Engineer: An arginine juts from a helix of the target, one of several that give this site its positive charge. The target is the regulatory protein VirG from Hyphomicrobiales, possibly just one domain of it, and the binder is a nanobody.

The target sequence is: MALEAAGEEIIGFEDWKLNLSRRQLLDPEGVEVELTTGEFDMLTTFARHAGRVLTRDVLMELTRGRNLEAFDRTIDAQIVRLRRKIETDPKKPQFIKAVRGVGYVFTAKLD

The starting nanobody is: EVKLVESGGGLVQPGGSLRLSCAASGSISEFELLGWYRQTPGKQRDLVADIDINGDTEYGDSVKGRFTISRDNTKNTVYLQMNSLKPEDTAVYYCYGYEGEDADYWGQGTQVTVSS

Predicted structure:
């Protein structure tokens, strides 16, 4: 659910704040976490489809349509790189989980 | 089942260079991401460098400009060229491979010691 305050659209999950208007991610302590354009677009795609398993093809289509820089990047490499920035333990991910043989799902609870 | 074996570690003086190799027992052409991590006593493993299937690389901030990662799919080998080494680069270096959907592989590690 997007909040309409001062023209900002924000998706909250697990006390993180993903500000779509400013293209900014804040962790639970309010500290900015820097994302590349591709990482931001991928996280946004996951947050908008929380709980739905997304295949590599769907992820590529959704991020490619939003970011021209994504044309040569692999989805799996971006998953690892994004997890390093948002997971407490990337070896035991709690937000972005793999579904073997299918793709990935965002299991963080939306606020 | 792919095994990753690191080599090329050792003792080197500050300002020196080393080249690490990571030999795979099978094809690495299917790995979506290959890389190197390092660990010092009492700390978690930190990213040193990674390289994706398209050749795009990322580096940890402390090694950027000094280290270079490369992959040779025909030799099933990943390399880390380490230049201008500093004492703070002393660590166990681990090779890492990711095939996607949490199919990952780790080497056993190779010690690099930079000592004056």
């Amino acid at each position: 659910m997007a909040l309409e305050a001062a023209g900002e659209e924000i998706i909250g999950f697990e006390d993180w704040k993903l500000n779509l208007s400013r293209r900014q991610l804040l962790d639970p302590e309010g500290v900015e976490v820097e994302l590349t354009t591709g990482e931001f677009d991928m996280l946004t795609t996951f947050a908008r489809h929380a709980g739905r398993v997304l295949t590599r093809d769907v992820l590529m289509e959704l991020t490619r349509g939003r970011n021209l820089e994504a044309f040569d990047r692999t989805i799996d490499a971006q998953i690892v790189r994004l997890r390093r920035k948002i997971e407490t333990d990337p070896k035991k991910p709690q937000f972005i989980k793999a579904v073997r043989g299918v793709g990935y799902v965002f299991t963080a609870k939306l606020d | 089942e792919v095994k990753l074996v690191e080599s090329g570690g050792g003792l080197v003086q500050p300002g020196g260079s080393l080249r690490l190799s990571c030999a795979a027992s099978g094809s690495i052409s299917e790995f979506e991401l290959l890389g190197w991590y390092r660990q010092t006593p009492g700390k978690q493993r930190d990213l040193v460098a990674d390289i994706d299937i398209n050749g795009d690389t990322e580096y940890g901030d402390s090694v950027k400009g000094r280290f270079t990662i490369s992959r040779d799919n025909t030799k099933n080998t990943v390399y880390l060229q380490m230049n201008s080494l500093k004492p703070e680069d002393t660590a166990v270096y681990y090779c890492y491979g990711y095939e996607g959907e949490d199919a990952d592989y780790w080497g056993q590690g190779t010690q690099v010691t930079v000592s004056s």

Numbering runs sequentially along each chain, with no antibody scheme. How do the two meet?

Analyst: Every structure here, and every verdict on whether binding rises, falls or holds, is computed rather than measured. That arginine is the target's R81, and it and nearby R84 face the binder's acidic CDR2. The binder's CDR1 lies against the target's D76, A77 and V80, while CDR3 reaches R56, R83 and the stretch from A98 to Y104.

Engineer: Could I53V and Y98R together cost the binder some of its grip?

Analyst: Yes, the predicted grip loosens greatly. The binder's I53, in CDR2, has no lasting contact with the target, but its Y98, in CDR3, rests against the target's D76 and V80 and hydrogen-bonds to Y104. The variant has no reliable docked structure. Trading an aromatic ring for a positive charge near so many arginines is a plausible cause, though the two changes cannot be separated.

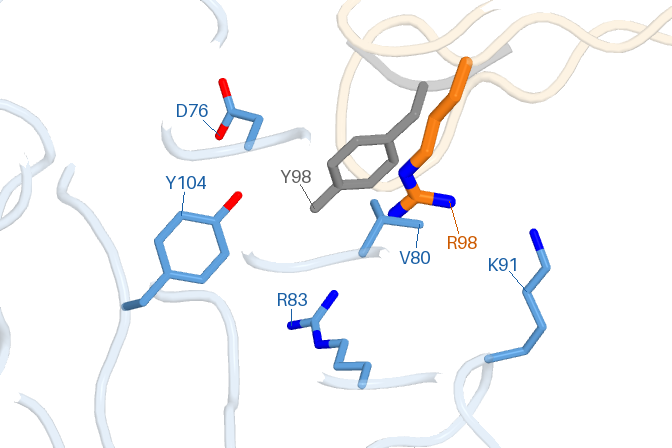
The binder's Y98R change near target D76, V80, R83, K91 and Y104, with the old side chain gray, the new one orange and target residues blue. Only one of the repeated predictions is pictured each time, with dashes for its possible hydrogen bonds; only those that persist from model to model count as bonds in the text.

Engineer: Is the L33R variant a poorer binder than the running best, our starting design?

Analyst: Yes, it is predicted to be far poorer. The binder's L33, in CDR1, covers the target's A77 and V80, a small nonpolar patch on the helix. With arginine, no convincing complex emerges. A long, charged side chain probably suits that patch badly, especially with the target's R81 next door.

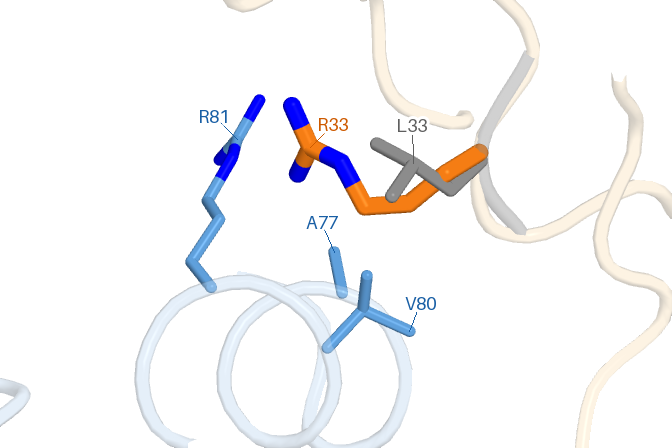
L33R laid onto the earlier design's pose, beside target A77, V80 and R81.

Engineer: If we introduce D102S, should we expect the binder to improve?

Analyst: No, expect a steep decline. The binder's D102, in CDR3, forms a salt bridge with the target's R83 and sits against A98. Serine is shorter and neutral, so it cannot supply that charge pairing, which may be why the variant finds no dependable placement.

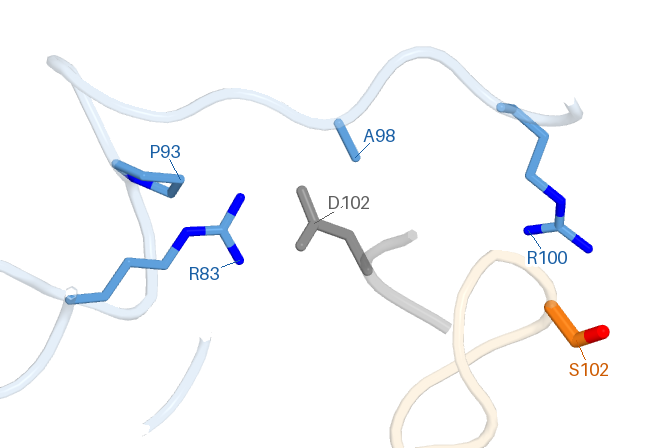
D102S superimposed on the earlier design's pose, with target R83, P93, A98 and R100.

Engineer: Evaluate the effect of E101G on affinity.

Analyst: Predicted affinity decreases sharply. The binder's E101, in CDR3, lies against the target's R56, R100 and G101. It forms a salt bridge with R56, hydrogen-bonds to the backbone of G101, and uses its own backbone to bond with Y104. The glycine variant has no trustworthy docking. Removing the whole side chain presumably sacrifices packing and makes the loop floppier, so this does not show that the charge itself is needed.

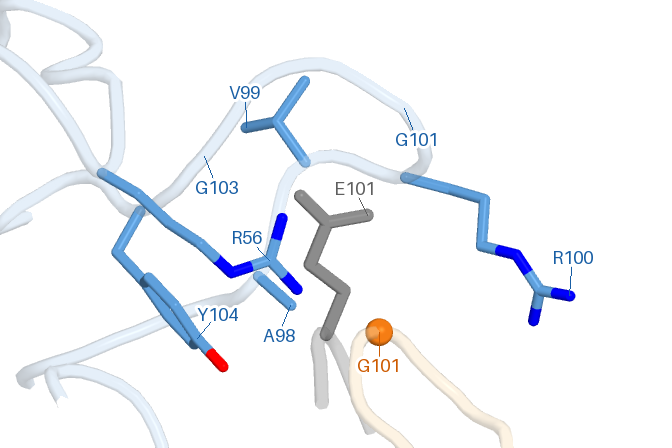
E101G laid onto the earlier design's pose, near target R56, R100, G101 and Y104.

Engineer: Could N54Y weaken the binder's hold?

Analyst: Yes, the modelled hold is much weaker. The binder's N54, in CDR2, only grazes the target's T74, yet with tyrosine the binder has no clear position on the target. So faint a contact does not explain the loss. Perhaps the large ring crowds this edge of the site or disturbs the loop.

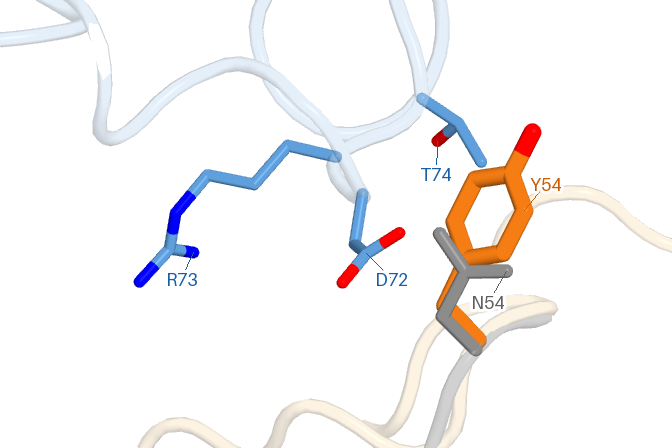
N54Y superimposed on the earlier design's pose, beside target D72, R73 and T74.

Engineer: Is the variant with N54L and Y96S a poorer binder than the running best?

Analyst: Yes, far poorer by prediction. The binder's N54 skims the target's T74, and its Y96, at the base of CDR3, just brushes V80. No reliable complex remains after the changes. Leucine adds nonpolar bulk at one position while serine removes a ring at the other, and either could be responsible.

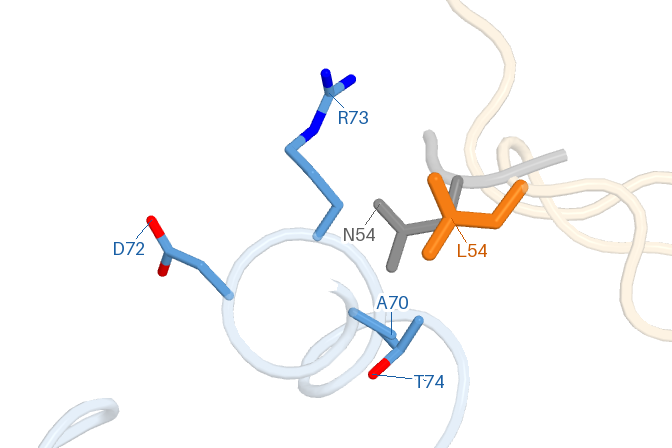
The binder's N54L change near target A70, D72, R73 and T74.

Engineer: If we introduce G100M and E101L, should we expect an improvement?

Analyst: Yes, an improvement is expected, and this variant becomes the running best. In CDR3, the binder's G100 hardly reaches the target, whereas M100 settles against the target's R56 and D76. The binder's L101 gives up the glutamate's salt bridge but lies against the target's G101, G103 and Y104, keeping the backbone bond to Y104.

Meanwhile the binder's E32, in CDR1, takes over the salt bridge with the target's R56, and gains contact with T74 and a hydrogen bond to the backbone of I75. Fuller nonpolar packing is a reasonable explanation, but neither change can take the credit alone.

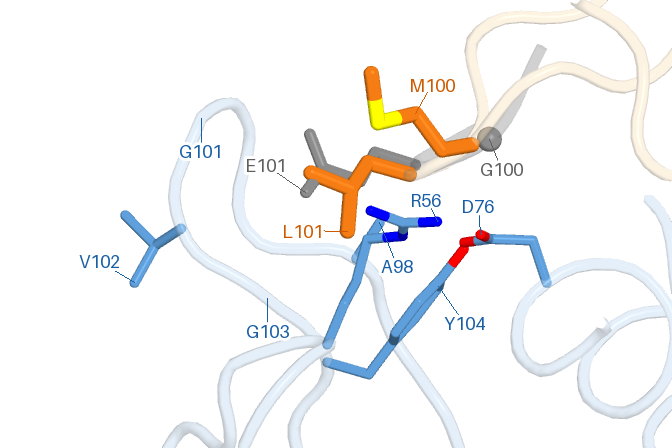
The binder's G100M and E101L changes among target R56, D76, G101, G103 and Y104.

Engineer: With those two carried forward, what does N54G do to affinity?

Analyst: It has no discernible effect on predicted affinity, so the running best keeps N54. That asparagine only brushes the target's D72 and T74, and glycine still brushes T74. Taken with the tyrosine result, this suggests that the side chain contributes little but that added bulk is unwelcome.

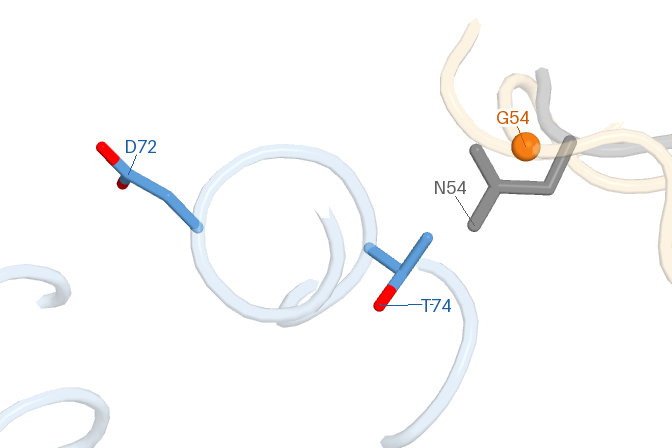
The binder's N54G change beside target D72 and T74.

Engineer: Could E32N with Y98D cost the binder some grip?

Analyst: Yes, the computed grip loosens severely. The binder's E32 pairs with the target's R56 and hydrogen-bonds to the backbone of I75, D76 and A77, although it sits close to the like charge of D76. The binder's Y98 still covers the target's D76 and V80 and bonds to Y104. The variant does not dock convincingly. Asparagine removes one acid near D76, but aspartate brings in another at the expense of a ring. That could be the trouble, though neither change is isolated.

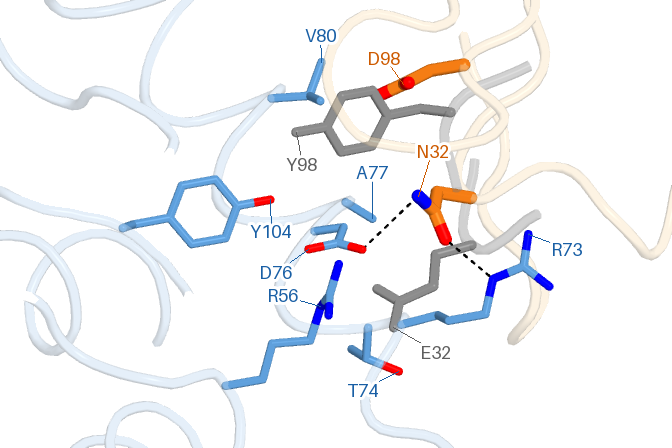
The binder's E32N and Y98D changes, with target R56, T74, D76, A77, V80 and Y104.

Engineer: Does combining Y98F and D102I give a poorer binder than the running best?

Analyst: Yes, a much poorer one is predicted, with no dependable bound structure. Phenylalanine keeps the binder's ring but lacks the hydroxyl for bonding to the target's Y104, and isoleucine cannot pair with the target's R83. Since D102S is damaging by itself, losing the aspartate may be enough, which leaves the value of the hydroxyl unsettled.

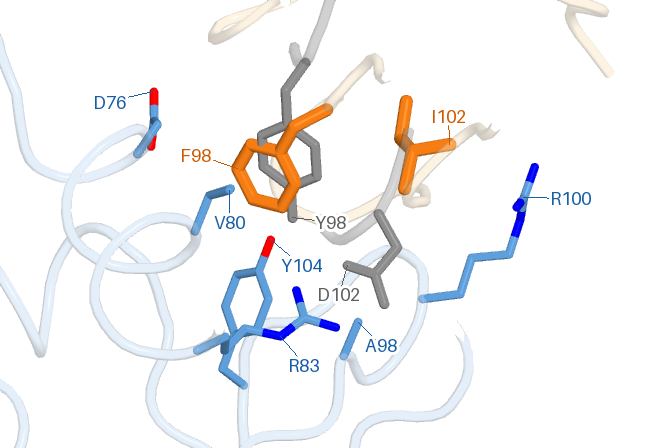
The binder's Y98F and D102I changes near target D76, V80, R83, A98 and Y104.

Engineer: Should we expect Y96L to improve the binder?

Analyst: No, expect a large decline. In the running best, the binder's Y96 hydrogen-bonds to K91 in a target loop, and leucine only grazes that lysine. Elsewhere, the binder's E32 loses its bonds to the backbone of the target's I75 and A77, and the binder's Y98 loses contact with D76. The tyrosine therefore seems both to offer a polar partner and to help seat the neighboring loops.

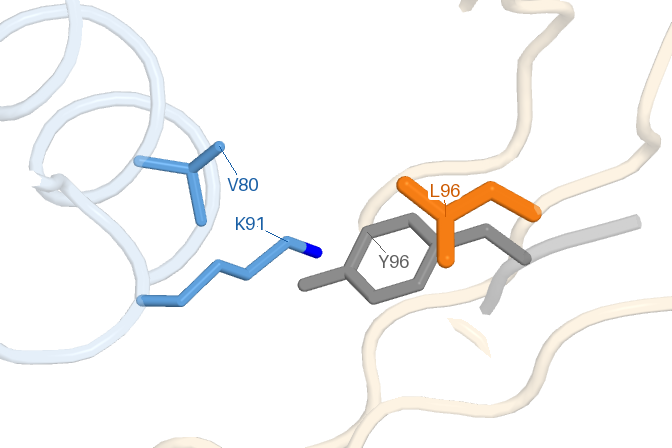
The binder's Y96L change beside target V80 and K91.

Engineer: Evaluate the effect of A103K on affinity.

Analyst: Predicted affinity increases, and the change joins the running best. Neither alanine nor lysine at this CDR3 position keeps up any contact with the target. Elsewhere, the binder's E32 gains contact with the target's A77, and the backbone of the binder's L101 gains a hydrogen bond to D76. An indirect effect on loop shape is possible, but the contacts do not really explain the gain.

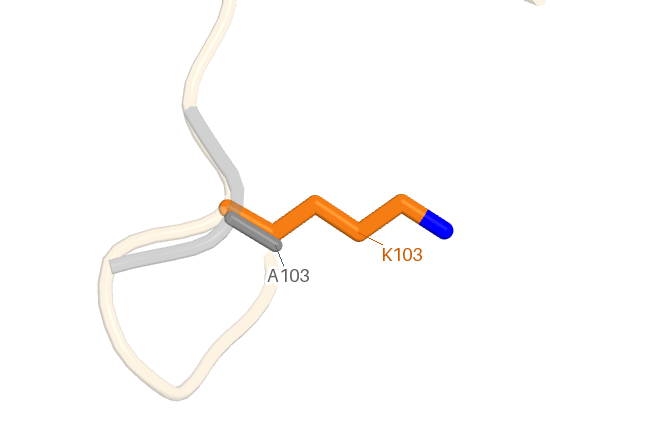
The binder's A103K change, with no target residue close enough to be drawn.

Engineer: Could D50Q loosen the binder's grip?

Analyst: Yes, the predicted grip loosens drastically. The binder's D50, in CDR2, forms salt bridges with both R81 and R84 of the target. Glutamine is longer and uncharged, and the variant has no credible docking. The binder's E58 pairs with the same two arginines in the starting design, but the remaining acids apparently cannot make up for D50.

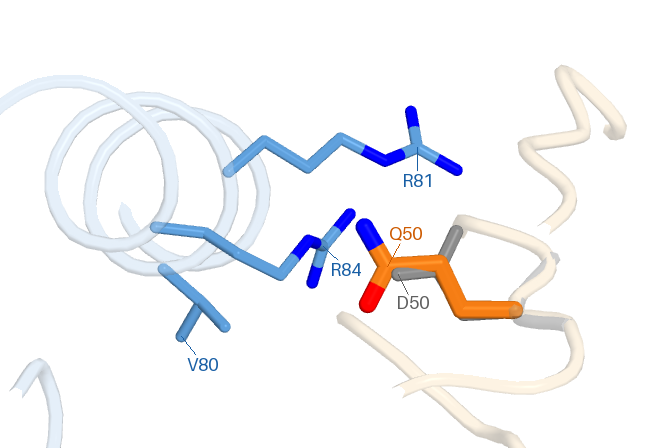
D50Q laid onto the earlier design's pose, beside target V80, R81 and R84.

Engineer: Is the D102G variant a poorer binder than the running best?

Analyst: Yes, far poorer in the model. The complex still forms, but the binder's glycine only skims the target's A98 and Y104, and the salt bridge with R83 is gone. Serine and glycine each fare badly as single changes, which points to the aspartate's charge as what this position supplies.

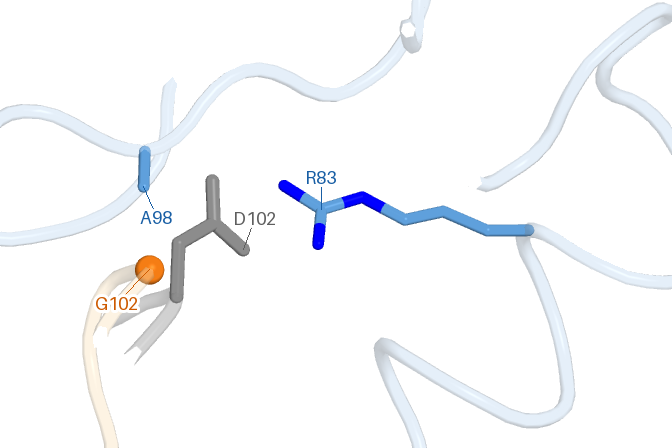
The binder's D102G change near target R83 and A98.

Engineer: If we introduce L33F together with D102G, should we expect an improvement?

Analyst: No, expect a heavy decline. The binder gives up its pairing with the target's R83 and puts a larger, rigid ring where leucine meets A77 and V80. No reliable placement results. D102G is already very costly alone, so we can say only that phenylalanine does not rescue it.

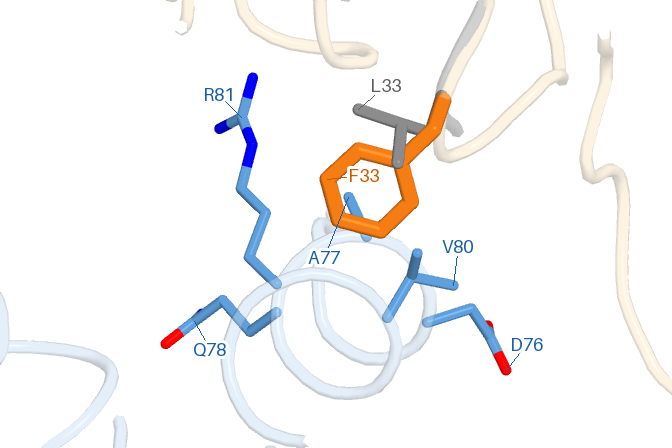
L33F, with the variant laid onto the earlier design's pose, near target D76, A77, Q78, V80 and R81.

Engineer: What effect does E32A have on affinity?

Analyst: Predicted affinity increases, making this the running best. The binder gives up the glutamate's salt bridge with the target's R56 and its hydrogen bonds to the target backbone, and the bond from the binder's L101 to D76 also goes. In exchange, A32 nestles against the target's R73, D76 and A77, and the backbone of the binder's E30 bonds to R73. Alanine also removes a negative charge beside the target's D76. That relief and the compact fit probably outweigh the lost bonds.

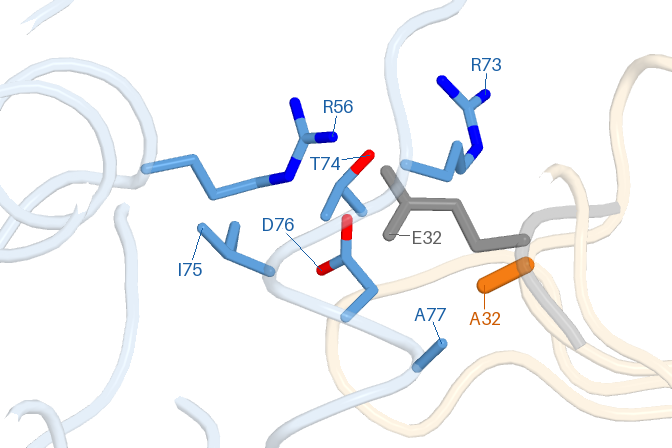
The binder's E32A change among target R56, R73, T74, I75, D76 and A77.

Engineer: Which design comes out best overall?

Analyst: The one carrying E32A, G100M, E101L and A103K. It is predicted to bind far better than the start, and its modelled interface is confident.

Its sequence is: EVKLVESGGGLVQPGGSLRLSCAASGSISEFALLGWYRQTPGKQRDLVADIDINGDTEYGDSVKGRFTISRDNTKNTVYLQMNSLKPEDTAVYYCYGYEMLDKDYWGQGTQVTVSS

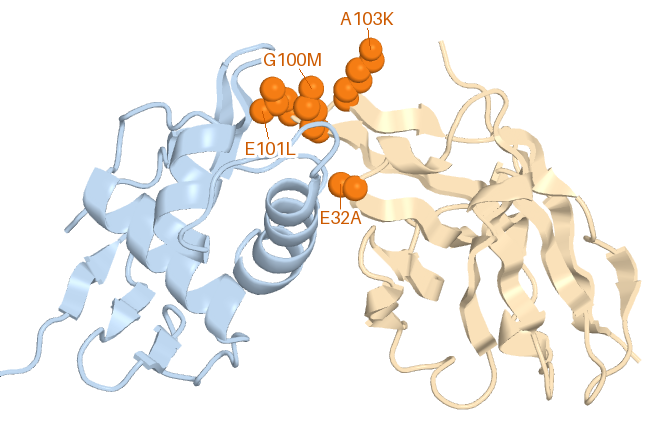
The whole final complex, with the target pale blue, the binder pale orange and side chains that differ from the start shown as orange spheres.

Engineer: So what does this target want from a binder?

Analyst: The predictions favor acids facing the target's helical arginines: the binder's D50 against R81 and R84, supported by D52 and E58, and its D102 against R83. They favor leucine at binder position 33 over the target's A77 and V80, and tyrosine at 96 toward K91. Tyrosine at 98 is also worth keeping, though it is never changed alone.

Around the target's R56, D76 and Y104, they favor nonpolar packing, with alanine at binder position 32 and methionine and leucine together at 100 and 101. Lysine at 103 helps for unclear reasons. They disfavor neutralizing the binder's D50 or D102, arginine at 33, a bulky ring at 54 and glycine at 101. An acid close to the target's D76 also seems best avoided, even when it makes a salt bridge.